The target is peptide deformylase from Rhodopseudomonas palustris.

Target sequence: MALREIIILPDKRLREISKPVTEVTTEIRKLADDMFESMYEAPGIGLAAIQIAEPVRLITMDIVRKEGDGKSDPRAFINPEIVGASSEMNVYEEGCLSIPEYYAEVERPKTVRIRYTDLDGNVKEEDADGLFATCIQHEIDHLNGVLFVDHLSKLKRAMVIRKFEKAAKRGIKYV

Starting antibody Fv, with each chain numbered sequentially: VH: EVQLVESGGGLVQPGGSLRLSCAASGYTNPYQPSHWVRQAPGKGLEWIGGIRFKSGRTIFSPKFKGRFTISADTSKNTAYLQMNSLRAEDTAVYYCARPGPYGELLYWGQGTLVTVSS VL: DIQMTQSPSSLSASVGDRVTITCRASSSVDIRNLHWYQQKPGKAPKLLIYSASNLESGVPSRFSGSRSGTDFTLTISSLQPEDFATYYCQQYRRLLTFGQGTKVEIK

All structures and binding outcomes here are predictions from a modelled interface, not measurements.

## Mutant 1: heavy-chain positions 52 and 101

Introduce R to D at heavy-chain position 52 and P to L at heavy-chain position 101, and the result is a steep decline in predicted binding. In the starting design, R52 in CDR-H2 lies against target E37 and forms a salt bridge with target E41, while P101 in CDR-H3 rests on target R65. The mutant cannot be placed reliably on the target, so its contacts are unknown. An aspartate facing two glutamates would probably be repelled, although replacing the rigid proline may also contribute. The starting design stays.

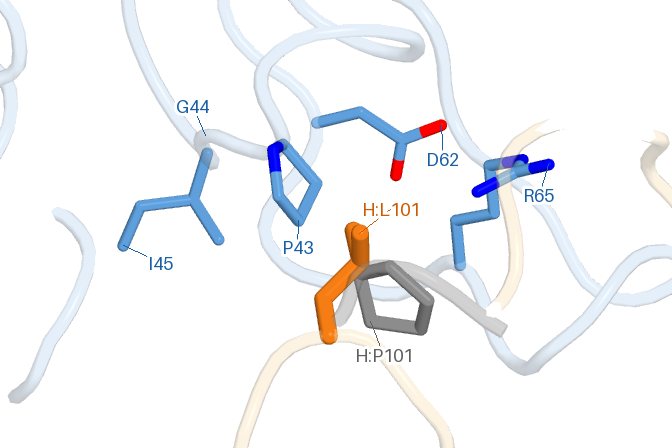
Heavy-chain P to L at position 101 near target P43, G44, I45, D62 and R65, with the old side chain gray, the new one orange and target residues blue. Dashes in these pictures mark polar contacts in a single prediction; a bond that most other predictions lack is treated as absent in the text.

## Mutant 2: light-chain position 31

According to the prediction, I to R at light-chain position 31 makes the binder better at holding the target. The isoleucine, in CDR-L1, packs against target Y103. Arginine keeps that contact and adds a salt bridge to target E93. It probably suits the site because its long hydrocarbon stem can lie against a ring while its charged tip reaches an acid. This mutant becomes the best design so far.

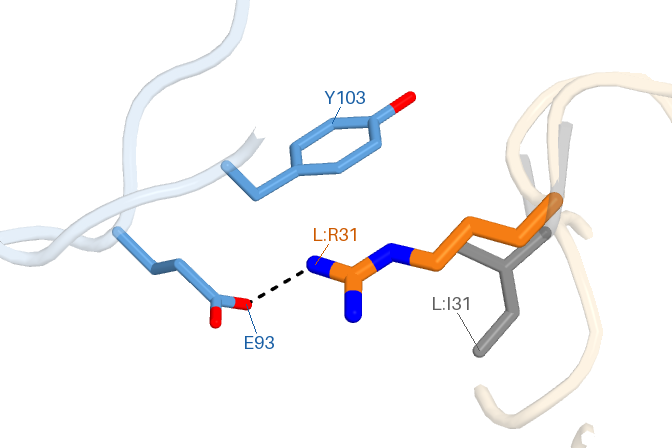
Light-chain I to R at position 31, with target E93 and Y103.

## Mutant 3: light-chain positions 29 and 33

This mutant combines V to N at light-chain position 29 with N to L at light-chain position 33, and its predicted binding is weaker than that of the best design so far. Both lie in CDR-L1. Either residue at position 29 only grazes target E101, and either residue at position 33 rests on target P43. Elsewhere, heavy-chain Y31 gains a contact with target M1. These contacts do not explain the decline, and neither substitution is kept.

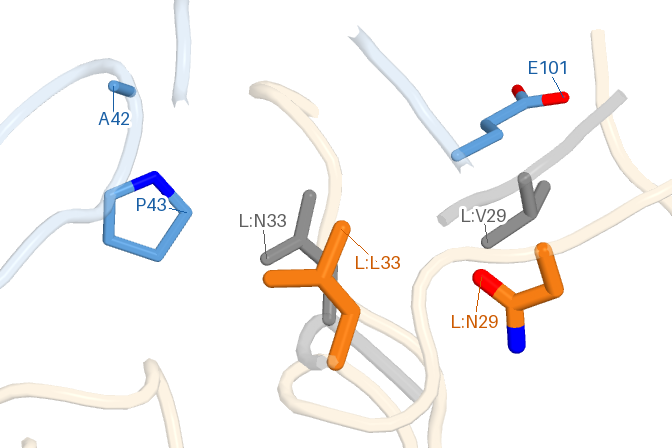
Light-chain N to L at position 33 and V to N at position 29, with target A42, P43 and E101.

## Mutant 4: heavy-chain position 29 and light-chain position 31

With N to L at heavy-chain position 29 and R to A at light-chain position 31 installed, the binder is predicted to be far inferior. Heavy-chain N29, in CDR-H1, packs against target Y40 and S72 and hydrogen-bonds to both, with a further backbone hydrogen bond to target E67. Light-chain R31 supplies the salt bridge to target E93 and the contact with target Y103.

No dependable bound arrangement emerges for the mutant. A leucine side chain cannot form hydrogen bonds, and alanine has neither the charge nor the reach of arginine, so either loss could be responsible. Both substitutions are discarded.

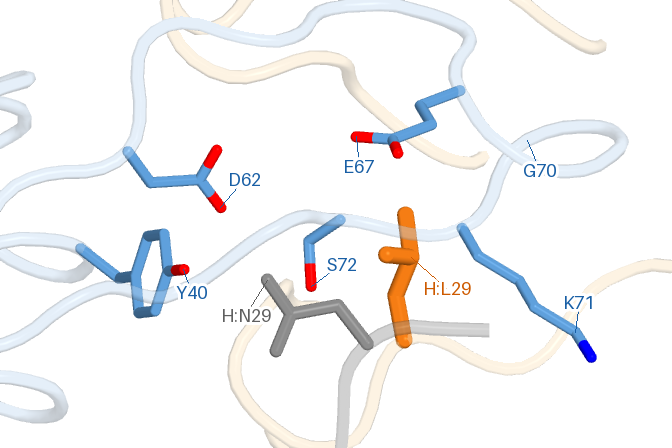
Heavy-chain N to L at position 29, with target Y40, D62, E67, G70, K71 and S72.

## Mutant 5: heavy-chain position 103 and light-chain position 93

With G to A at heavy-chain position 103 and R to K at light-chain position 93, the binder is expected to hold the target more firmly. Position 103, in CDR-H3, just brushes target P43 before and after. In CDR-L3, R93 packs on the target's last residue, V175, and hydrogen-bonds to its backbone. K93 gives up that bond but lies against both target Y174 and V175. Heavy-chain Y31 meanwhile loses its packing on target D33.

Lysine may fit the target's tail better, or alanine may steady a loop that glycine leaves flexible, but the two effects cannot be separated. Both substitutions are carried forward.

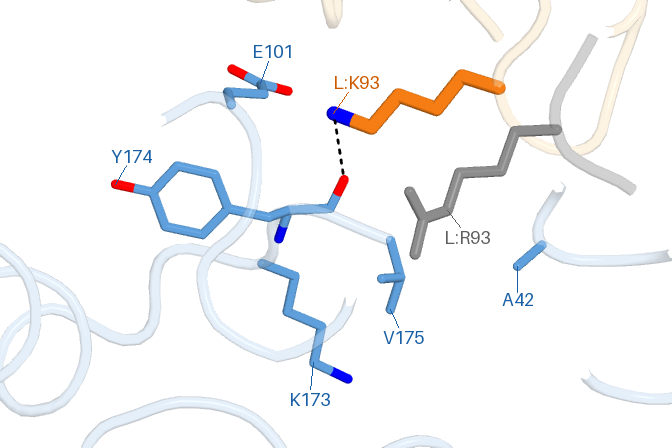
Light-chain R to K at position 93, with target A42, E101, K173, Y174 and V175.

## Mutant 6: light-chain position 94

In the model, R to G at light-chain position 94 appears to be about neutral for binding. In the best design so far, this CDR-L3 arginine has no lasting contact with the target, and glycine only skims target E41. A positive side chain near an acidic patch seems to add little unless it actually engages it. The arginine stays.

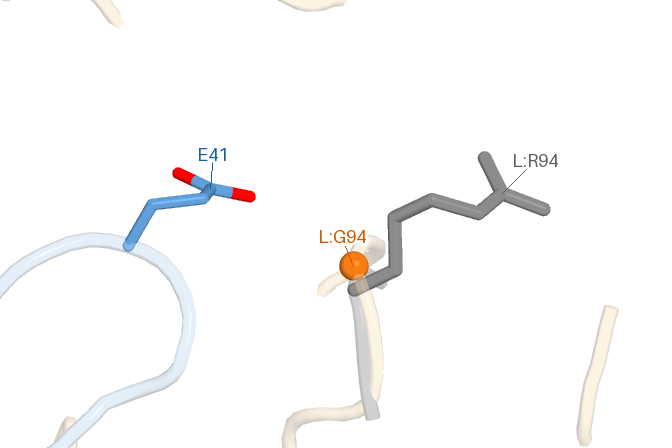
Light-chain R to G at position 94, with target E41.

## Mutant 7: heavy-chain position 106 and light-chain position 50

Introduce L to I at heavy-chain position 106 and Y to V at light-chain position 50, and predicted binding declines. L106, in CDR-H3, packs on target K66, and the framework residue Y50 packs on target R65. Isoleucine makes only glancing contact with those two target residues, as does valine with R65. Heavy-chain Y107 gains a hydrogen bond to the backbone of target G70, which apparently does not compensate. The replacements branch close to the backbone and probably cover the long target side chains less well. Neither is retained.

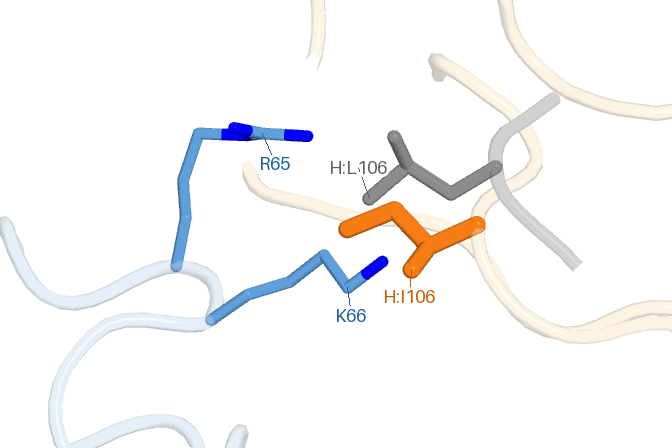
Heavy-chain L to I at position 106, with target R65 and K66.

## Mutant 8: heavy-chain position 106

The prediction is that L to Y at heavy-chain position 106 makes the binder worse at holding the target. Tyrosine preserves the packing on target K66 and adds a hydrogen bond to its backbone, so the contacts alone do not account for the result. The ring may be harder to accommodate than leucine, and an added hydrogen bond is no guarantee of improvement. Leucine remains.

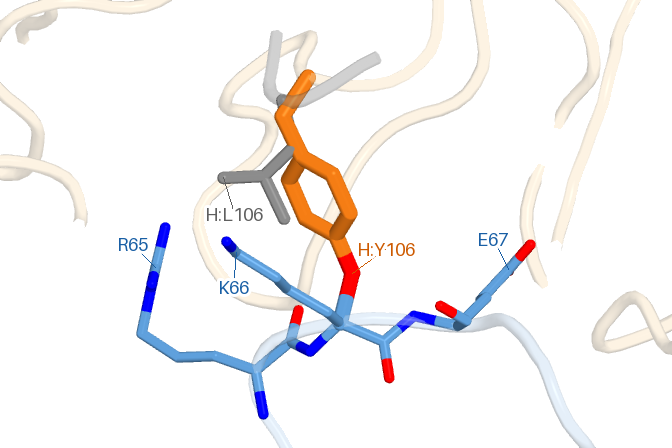
Heavy-chain L to Y at position 106, with target R65, K66 and E67.

## Mutant 9: heavy-chain position 100

Here the substitution is G to L at heavy-chain position 100, and computed binding is stronger than that of the best design so far. The CDR-H3 glycine makes no consistent target contact, whereas leucine packs against target R65, whose hydrocarbon stem is a plausible partner for a nonpolar side chain.

The surroundings shift too. Heavy-chain P101 leaves target R65 and gains target Y40, heavy-chain N29 reaches target P74, and heavy-chain Y31 regains its packing on target D33. Target K66 loses both its contact with heavy-chain L106 and its salt bridge with light-chain E56. The benefit may therefore come from resettling the loop as well as from the leucine's own contact. The substitution is carried forward.

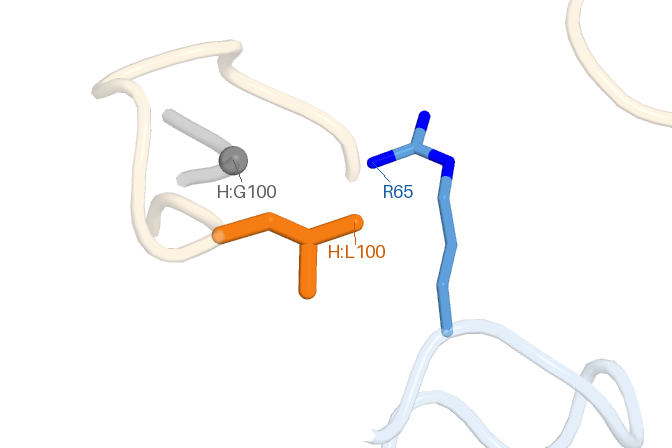
Heavy-chain G to L at position 100, with target R65.

## Mutant 10: heavy-chain positions 27 and 101

With Y to V at heavy-chain position 27 and P to V at heavy-chain position 101 in place, the model gives an inferior binder. Y27, in CDR-H1, lightly touches target G70 and S72, and valine makes no stable contact. P101 packs on target Y40, I45 and D62, while V101 keeps the first two and exchanges D62 for V64.

Heavy-chain Y102 also loses its packing on target G44, heavy-chain Y107 its packing on target G70, and light-chain Y50 its hydrogen bond to target R65. These scattered losses suggest that proline helps shape CDR-H3, though position 27 may share the blame. Neither substitution is kept.

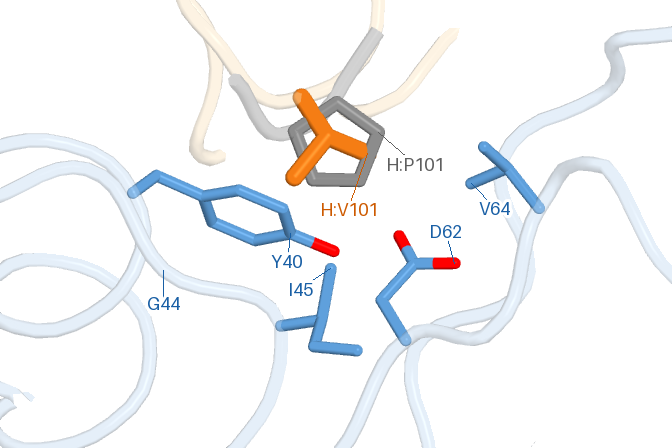
Heavy-chain P to V at position 101, with target Y40, G44, I45, D62 and V64.

## Mutant 11: light-chain position 94

With R to G at light-chain position 94, now in the design containing heavy-chain L100, the binder is expected to hold the target about as firmly as before. Arginine and glycine both make only marginal contact with target E41. Agreement across two backgrounds suggests that this side chain contributes little. The best design so far is unchanged.

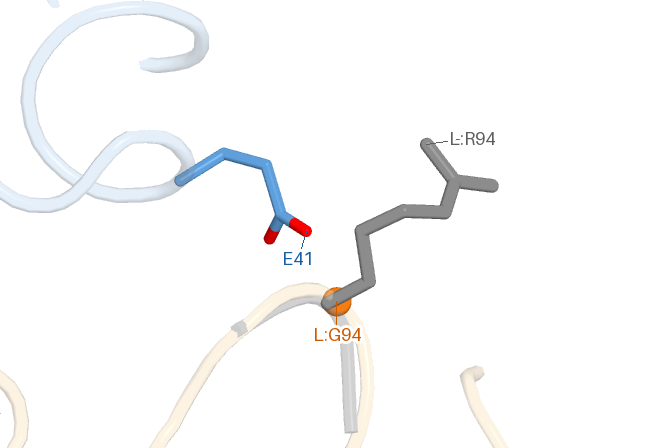
Light-chain R to G at position 94 in the later background, with target E41.

## Mutant 12: light-chain position 95

L to K at light-chain position 95 appears to leave predicted binding much the same. Neither residue at this CDR-L3 position makes sustained contact with the target, so the new charge presumably has no partner there. The substitution is not adopted.

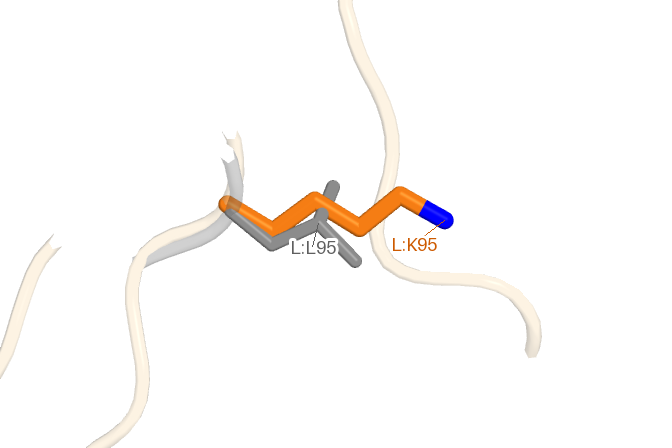
Light-chain L to K at position 95, with no target residue close enough to be drawn.

## Mutant 13: heavy-chain position 31

Introduce Y to T at heavy-chain position 31, and predicted binding falls sharply. This CDR-H1 tyrosine packs against target M1, D33, F36 and Y40 and hydrogen-bonds to D33. Threonine retains only the contact with Y40. Heavy-chain N29 also loses target P74, and light-chain Y50 loses its hydrogen bond to target R65, while light-chain K93 gains one to the backbone of target Y174.

Threonine has a hydroxyl too, but it seems too short to reach the aspartate or span the nonpolar patch. This single substitution marks Y31 as a likely anchor, and the tyrosine stays.

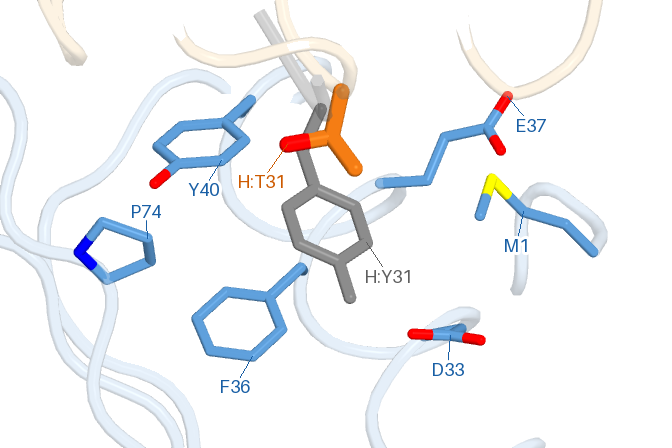
Heavy-chain Y to T at position 31, with target M1, D33, F36, E37, Y40 and P74.

## Mutant 14: heavy-chain positions 52 and 54

According to the prediction, R to Q at heavy-chain position 52 together with K to V at heavy-chain position 54 makes the binder much worse at holding the target. R52 packs on target E37 and E41 and forms a salt bridge with E41. K54 packs on target M1 and forms a salt bridge with target D33. Glutamine touches M1 and E37, and valine touches M1, but both salt bridges disappear.

Heavy-chain R57 picks up a salt bridge with target E41, and heavy-chain Y27 a hydrogen bond to the backbone of target S72, without making up the loss. Removing two positive charges from CDR-H2 opposite an acidic helix is the likely cause, although their separate shares are unknown. Both substitutions are dropped.

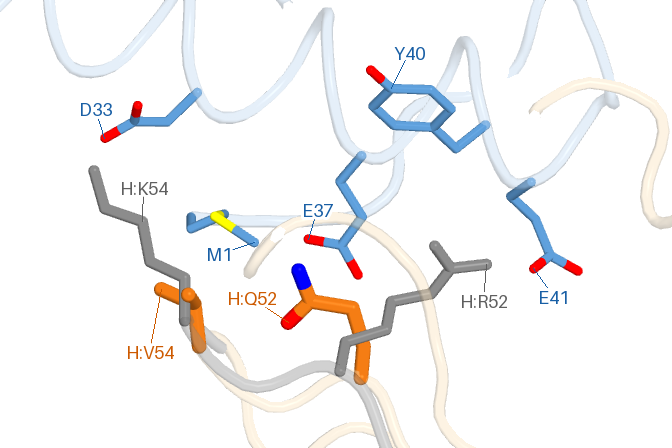
Heavy-chain R to Q at position 52 and K to V at position 54, with target M1, D33, E37, Y40 and E41.

## The final design

The best design overall is mutant 9, with a confidently modelled interface and far better predicted binding than the start. It carries G to L at position 100 and G to A at position 103 in the heavy chain, and I to R at position 31 and R to K at position 93 in the light chain.

Final sequence: VH: EVQLVESGGGLVQPGGSLRLSCAASGYTNPYQPSHWVRQAPGKGLEWIGGIRFKSGRTIFSPKFKGRFTISADTSKNTAYLQMNSLRAEDTAVYYCARPLPYAELLYWGQGTLVTVSS VL: DIQMTQSPSSLSASVGDRVTITCRASSSVDRRNLHWYQQKPGKAPKLLIYSASNLESGVPSRFSGSRSGTDFTLTISSLQPEDFATYYCQQYKRLLTFGQGTKVEIK

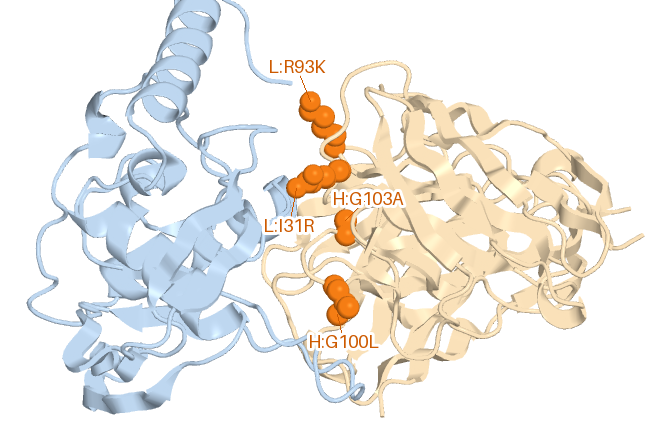
The whole final complex, with the target pale blue, the binder pale orange and the side chains that differ from the start as orange spheres.

## What this target wants

Along the target helix bearing D33, F36, E37, Y40 and E41, the predictions favor a large aromatic residue with a hydrogen-bonding tip at heavy-chain position 31, flanked by a polar N29 and the positive R52, K54 and R57. Around target R65, they favor leucine at heavy-chain position 100, in a setting where heavy-chain E104 and light-chain E56 supply salt bridges and light-chain Y50 adds packing. At target E93 and Y103, they favor a long positive side chain at light-chain position 31. Heavy-chain A103 and light-chain K93 are supported only as a pair.

The predictions argue against shrinking heavy-chain Y31, stripping positive charge from CDR-H2 or enlarging heavy-chain L106 to tyrosine. Heavy-chain N29 and P101 also seem worth preserving, although each is changed only alongside another substitution. Light-chain positions 94 and 95 tolerate the substitutions tried but offer no predicted gain.